# Substitutions in a nanobody designed against a Synechococcales acetyltransferase

The site on this acetyltransferase from Synechococcales posed a mixed chemical problem. Its largely helical surface set charged glutamates, which are costly to strip of water, beside leucines and isoleucines, which favor burial.

Target sequence: MTEQTSQAPSIEELIETITELTAYRERLFDDVVGLGKKLRLSQKKIDATIKEHPELTRIDEILTQLKLQRDTQESQA

Starting nanobody (VHH, 117 residues): EVQLVESGGGLVQTGGSLRLSCTASGSLLLFSYAGWYRQVPGTQYELVAGIRFSGRTKYEDSVKGRFTISRDNAKNTLYLQMNSLKPEDTGMYYCAGRHILLGSTSWGQGTQVTVSS

Co-folded model of the target and the binder:
């Protein structure tokens, strides 16, 4: 039997992951806005594109869960 | 719960190329990191190349400049482009990823890469 087991992320790992994913989200958001401006879309259309963007939506869902998990682990420590 | 299926292995001559694929049954963004590992008979698993969800990559020193890890998040597929293959690259190659919320690691079944002289 190996000593390596699957373990939930530590609080430190959660914080690092949240930071990294947040930075990645910001880059993706800026790219979407930038493309919209390059294509001369109205601000209303750019806002709709952001709201409907599948990857941004999924990242936001993951961030919500990561932050909840961090807060839960901190309350148990 | 996320399944990983590798493909693209085979027999190739020294100096040749192969492209490995790893298709996930769910979103690759559910992995905090994913990568390719290999096992040469009689040895332990070693990381060949890895990619974090942010896109940052790492490579084993012996494959730098020859192998490239990439992904397509829309297709939930991880790739390993292997160029300038050498006999010492022979081994079983596995795709693996660590779940961003659960911390558990999922492994594929492996695909054999054999590099002949």
């Amino acid at each position: 039997m190996t000593e390596q087991t699957s373990q939930a992320p530590s609080i430190e790992e959660l914080i690092e992951t949240i930071t990294e994913l947040t930075a990645y989200r910001e880059r993706l958001f800026d790219d979407v806005v930038g493309l919209g401006k390059k294509l001369r879309l109205s601000q209303k259309k750019i806002d709709a594109t952001i709201k409907e963007h599948p990857e941004l939506t999924r990242i936001d869902e993951i961030l919500t869960q990561l932050k909840l998990q961090r807060d839960t682990q901190e309350s148990q420590a | 719960e996320v399944q990983l299926v590798e493909s693209g292995g085979g027999l190739v001559q020294t100096g040749g190329s192969l492209r490995l694929s790893c298709t996930a049954s769910g979103s690759l963004l559910l992995f905090s990191y994913a990568g390719w590992y290999r096992q040469v008979p009689g040895t332990q698993y070693e990381l060949v190349a890895g990619i974090r969800f942010s896109g940052r990559t790492k490579y084993e020193d012996s494959v730098k400049g020859r192998f490239t890890i990439s992904r397509d998040n829309a297709k939930n597929t991880l790739y390993l482009q292997m160029n300038s293959l050498k006999p010492e690259d022979t081994g079983m190659y596995y795709c693996a990823g660590r779940h961003i919320l659960l911390g558990s690691t999922s492994w594929g079944q492996g695909t054999q890469v054999t590099v002949s002289s």

All structures and binding outcomes were computed, and none was measured experimentally. Residues were numbered sequentially along each chain, not by an antibody scheme. Each design was made from the best so far, the incumbent, and compared with it.

In the starting model, all three binding loops reached the target. L29 of CDR1 lay against target E55, while R52, F53 and S54 of CDR2 gathered around target E20. In CDR3, R98 paired with target E13, and I100 and L101 both met target L66.

1. When R98Y/L102M was introduced into the starting design, predicted binding was weakened. R98 had formed a salt bridge with target E13, whereas L102 had only grazed target Q7, A8 and P9. The variant could not be placed reliably, so its contacts were unknown, but loss of the charge pair was a plausible cause.

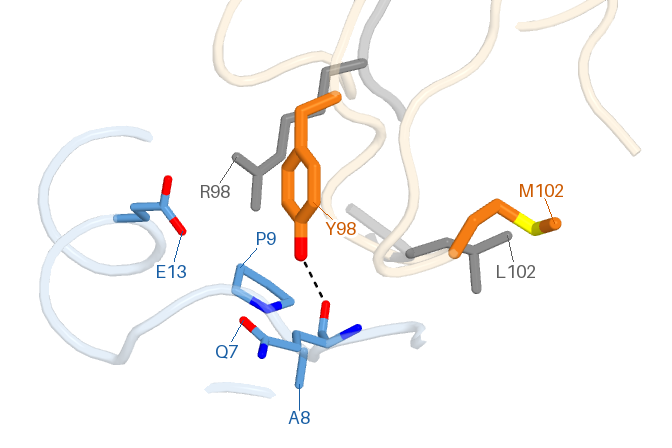
R98Y/L102M is shown near target Q7, A8, P9 and E13, with old side chains gray, new ones orange and target residues blue. In every panel, a dashed line is a polar contact in that particular model; the text counts only contacts that most of the models share.

2. With I100K/L102M, predicted binding declined sharply. I100 had rested against target T17, I62 and L66, a largely nonpolar patch. No dependable pose emerged. Lysine would probably have had to shed water there without a compensating charge, although its effect was not separated from that of L102M.

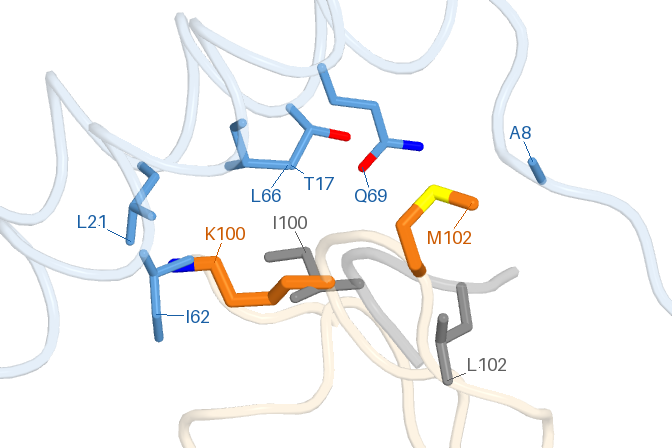
I100K/L102M is overlaid on the earlier pose, near target A8, T17, I62 and L66.

3. F53Q/G103R: a worse predicted binder. F53 had covered target T17, E20 and L21, and G103 had lightly brushed target Q7 and P9. The new complex was too uncertain to interpret. Glutamine may have been a poor replacement for the aromatic surface, or arginine too bulky for the glycine position.

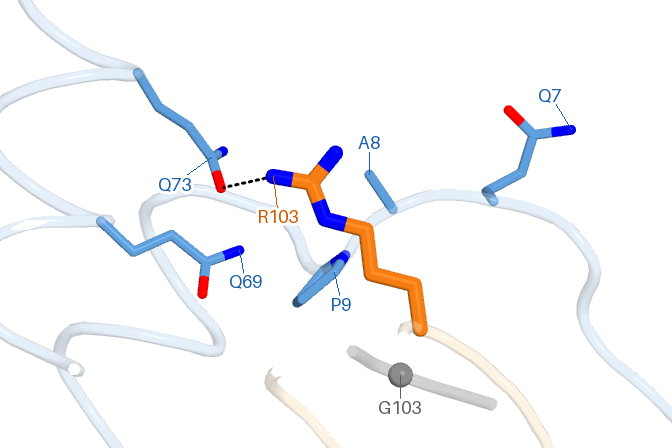
G103R is shown with target Q7, A8, P9, Q69 and Q73.

4. When R52K/L101F was introduced, predicted binding was greatly improved, and this design became the incumbent. K52 stayed against target E20 but formed its salt bridge with target E16 instead. F101 kept the leucine's contacts with target Q65 and L66 and its backbone hydrogen bond to Q69, and also reached I62. The ring may have covered this hydrophobic patch more fully, although neither substitution was tested alone. Among other shifts, binder S32 gained contact with target T17 as F53 lost it, S54 gained a backbone hydrogen bond to target E20, and L29 left target E55.

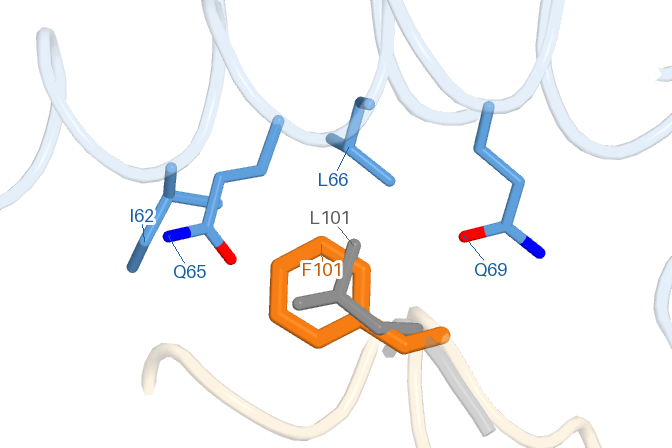
L101F is shown with target I62, Q65, L66 and Q69.

5. When Y33F/S104I was introduced into the new incumbent, predicted binding declined steeply. Y33 had made no consistent target contact, and S104 had only skimmed target Q7. The variant had no reliable pose, and the contacts did not explain the loss.

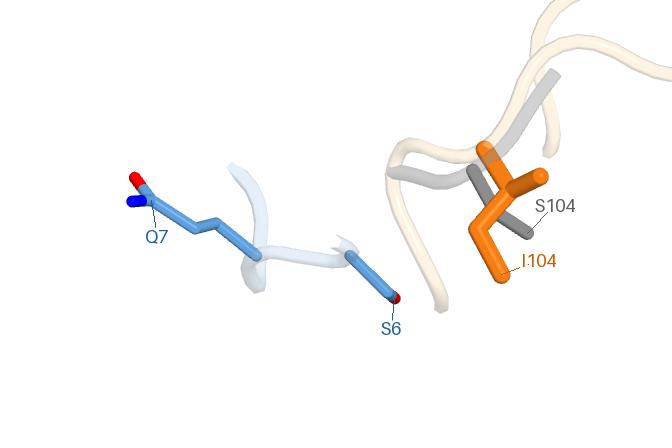
S104I is shown beside target S6 and Q7.

6. L29F/L102D: a much worse predicted binder. L29 had lain against target I59 and I62; F29 met Y24, E55 and I59 but left I62. D102 and binder R98 gained hydrogen bonds to the target backbone at A8 and Q7, respectively. However, binder S32 lost target T17, while K52 lost its packing and S54 its backbone hydrogen bond at target E20. Gains at the rim apparently failed to offset these central losses.

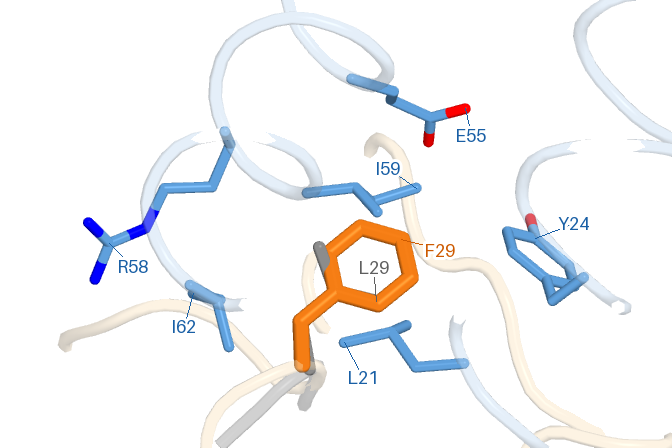
L29F is shown among target Y24, E55, I59 and I62.

7. With F101Y/G103L, modelled binding was greatly weakened. F101 had covered target I62, Q65 and L66, and G103 had shared a backbone hydrogen bond with target Q7. No trustworthy pose resulted. The added hydroxyl may have been costly to bury, or leucine may have disfavored a backbone shape open to glycine.

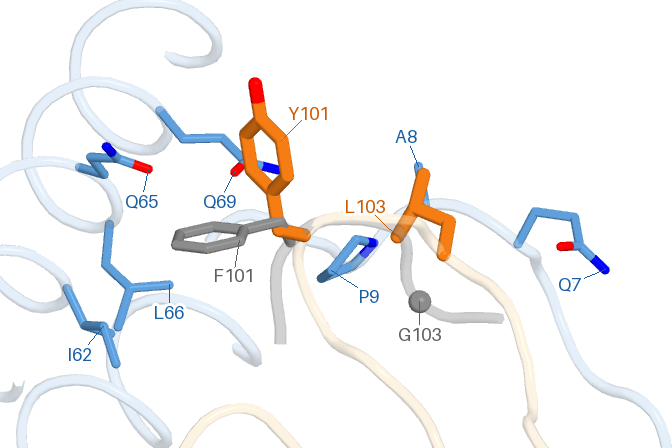
F101Y/G103L is overlaid on the earlier pose, near target Q7, I62, Q65 and L66.

8. When F53L/F101V was introduced, predicted binding fell sharply. F53 had contacted target E20 and L21, and F101 the patch around target L66. The variant's placement was uncertain. Both replacements were hydrophobic but smaller, suggesting that size or ring shape mattered at one or both positions.

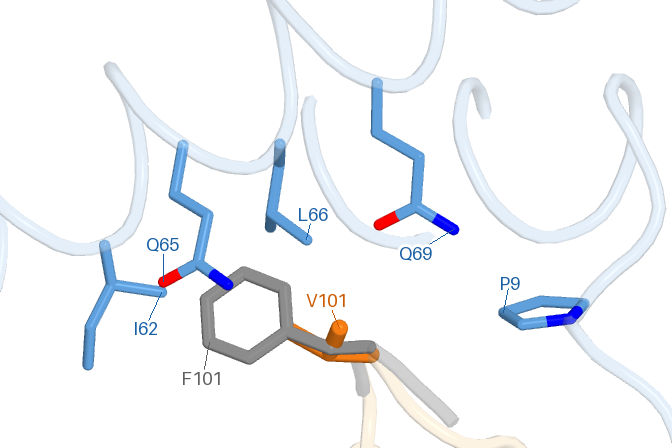
F101V is shown with target P9, I62, Q65, L66 and Q69.

9. L29I/R56T: a much poorer binder in the prediction. I29 kept target I59 but exchanged I62 for L21. R56 in CDR2 had formed salt bridges with target E16 and E20, whereas T56 made no lasting contact. Removing a positive charge beside these glutamates probably hurt, though altered branching at position 29 could also have contributed.

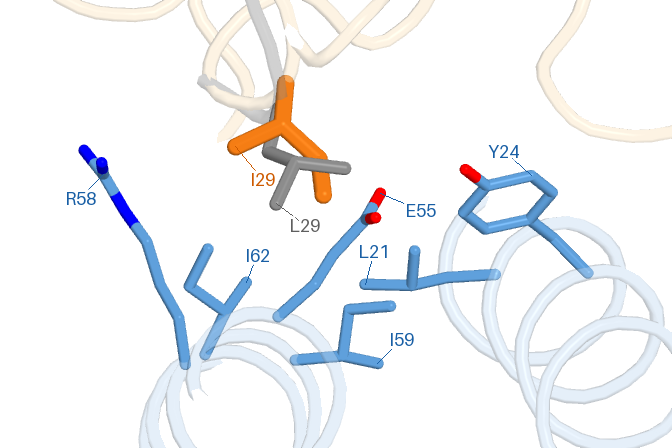
L29I is shown among target L21, Y24, I59 and I62.

10. When L102M/G103Q was introduced, computed binding was severely weakened. L102 had been peripheral, but the G103 backbone had bonded to that of target Q7. No new contacts could be assigned. Every design replacing this glycine had now lost ground, consistent with a need for its flexibility, although each carried another substitution.

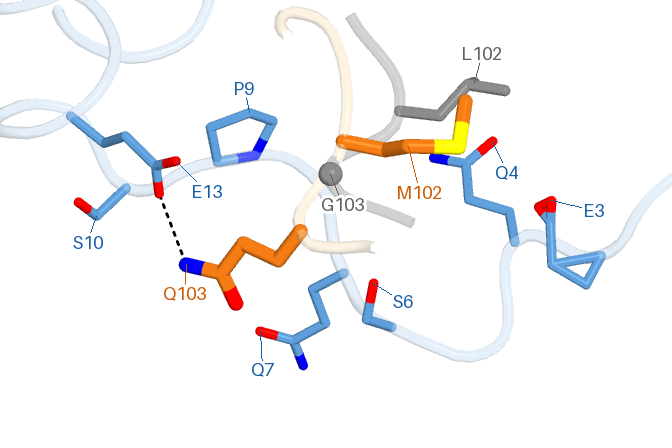
L102M/G103Q is shown near target S6, Q7, P9 and E13.

11. With L30D/S54Q, predicted binding declined steeply. L30 had scarcely reached target R58, whereas S54 had hydrogen-bonded to target E20 through its side chain and to E20 and R27 through its backbone. The variant lacked a credible pose. Glutamine may have been too long to preserve these bonds, and aspartate added negative charge near an acidic surface.

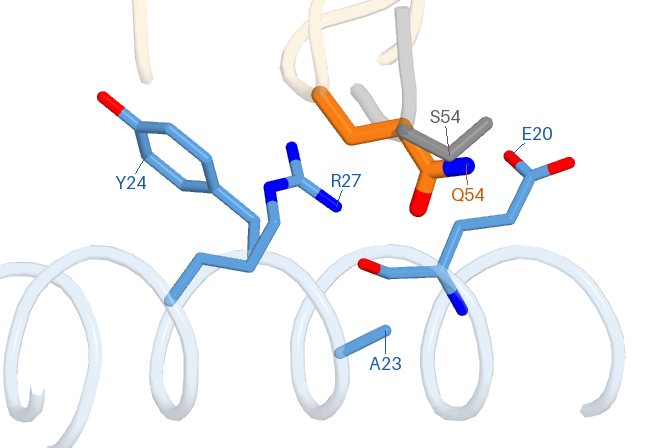
S54Q is shown with target E20, A23, Y24 and R27.

12. S32N/S104I: a better predicted binder, which became the incumbent. N32 in CDR1 retained the serine's contact with target T17, added contact with E20 and formed a hydrogen bond to E16. I104 lost the serine's faint contact with target Q7. The longer reach of the asparagine amide was the likelier explanation, but it was not isolated.

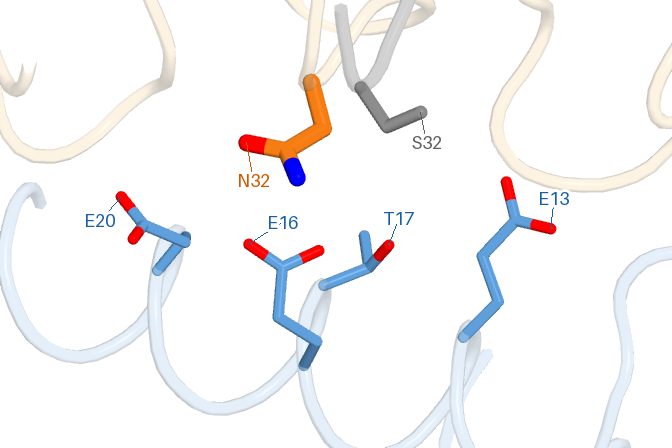
S32N is shown with target E13, E16, T17 and E20.

13. When S54W/I100T was introduced into this incumbent, predicted binding was greatly weakened. S54 had hydrogen-bonded to target E20, and I100 had lain against target T17 and L66. The variant could not be positioned with confidence. Tryptophan removed the bonding hydroxyl and may have crowded the helix, while threonine offered less nonpolar surface.

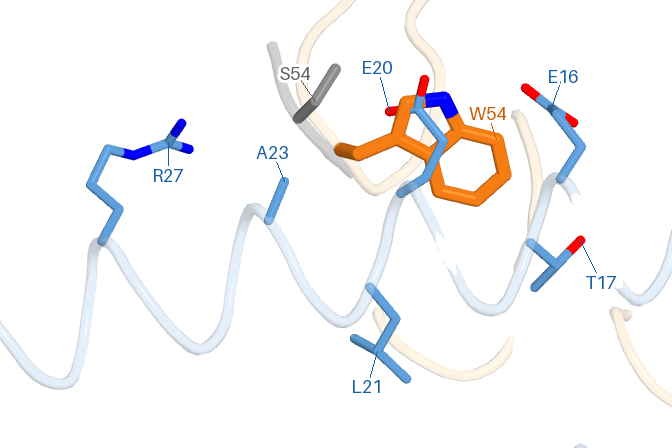
S54W is overlaid on the earlier pose, near target E16, E20, A23 and R27.

14. With Y33F/L102T, predicted binding improved, and both substitutions were carried forward. F33, like the tyrosine, made no consistent target contact, and T102 grazed target Q7, A8 and P9 as leucine had. The contacts did not explain the gain. The incumbent now held both Y33F and S104I, the pair that had fared badly in design 5, suggesting that their effect depended on the surrounding sequence.

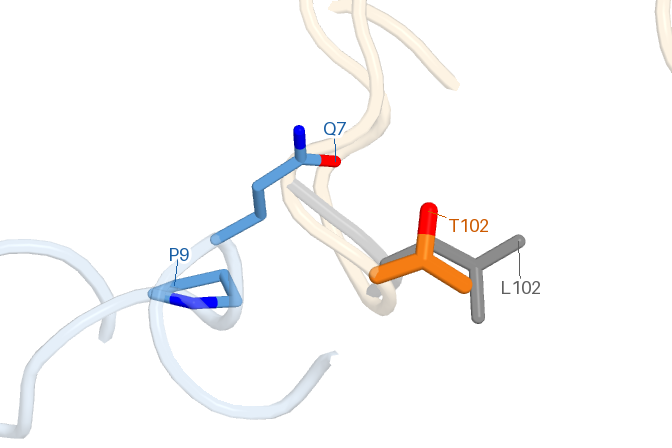
L102T is shown beside target Q7 and P9.

15. R98I/H99Q: a far worse predicted binder. R98 had lain against target E13, formed a salt bridge with it and hydrogen-bonded to the backbone of target Q7; H99 had hardly met target P9. No reliable pose was obtained. Isoleucine could supply neither polar interaction, so loss of the arginine was the probable cause, as in design 1.

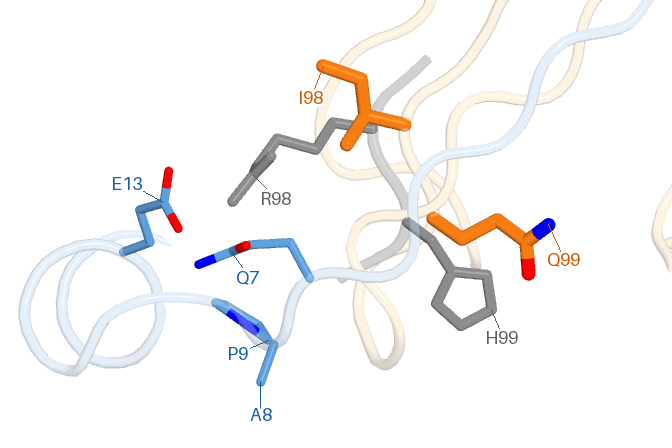
R98I/H99Q is shown with target Q7, A8, P9 and E13.

16. When L29H/F101P was introduced, predicted binding was severely weakened. L29 had nestled among target Y24, R58, I59 and I62. F101 had covered target I62, Q65 and L66, with its backbone bonded to Q69. The new arrangement was uncertain. Histidine was perhaps too polar, while proline removed both the aromatic ring and the backbone NH and may have distorted CDR3.

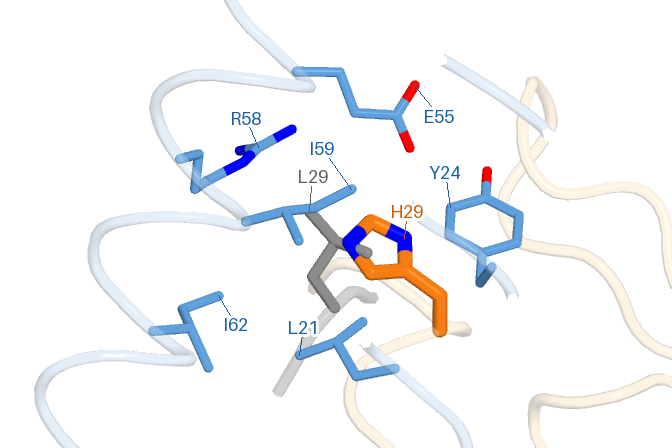
L29H is shown among target Y24, R58, I59 and I62.

Design 14 was the best overall. It carried S32N/Y33F/R52K/L101F/L102T/S104I, had a confidently modelled interface, and was predicted to bind far better than the starting nanobody.

Final sequence: EVQLVESGGGLVQTGGSLRLSCTASGSLLLFNFAGWYRQVPGTQYELVAGIKFSGRTKYEDSVKGRFTISRDNAKNTLYLQMNSLKPEDTGMYYCAGRHIFTGITSWGQGTQVTVSS

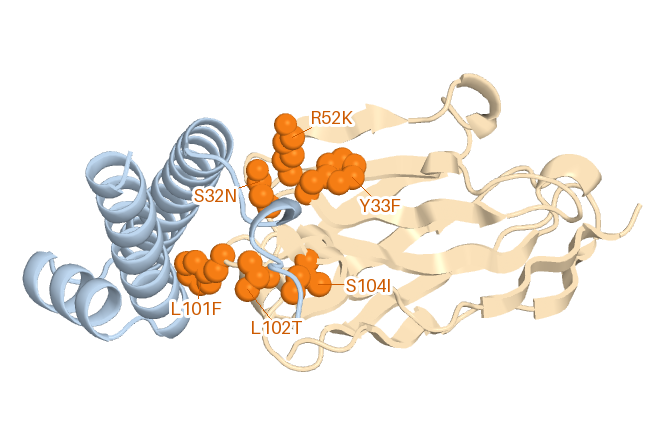
The final complex is shown with the target pale blue, the binder pale orange and side chains that differ from the start as orange spheres.

The predictions favored positive charges and hydrogen-bond donors facing the target's glutamates: R98 at target E13, K52 and N32 at target E16, and a small serine at position 54 by target E20. Binder R56 also appeared worth retaining, although its earlier salt bridges were not among the final contacts. The neighboring surface favored closely fitted hydrophobic side chains: L29 against target Y24, I59 and I62, F53 against target L21, I100 against target T17 and L66, and F101 across target I62, Q65 and L66. Framework N73 supplied a hydrogen bond to target Y24 but was never varied.

The predictions disfavored designs that removed the binder's arginine at 56 or 98, enlarged S54 or G103, or changed those four hydrophobic residues to polar, smaller or differently shaped ones. Because all substitutions came in pairs, these preferences remained inferences for any single position.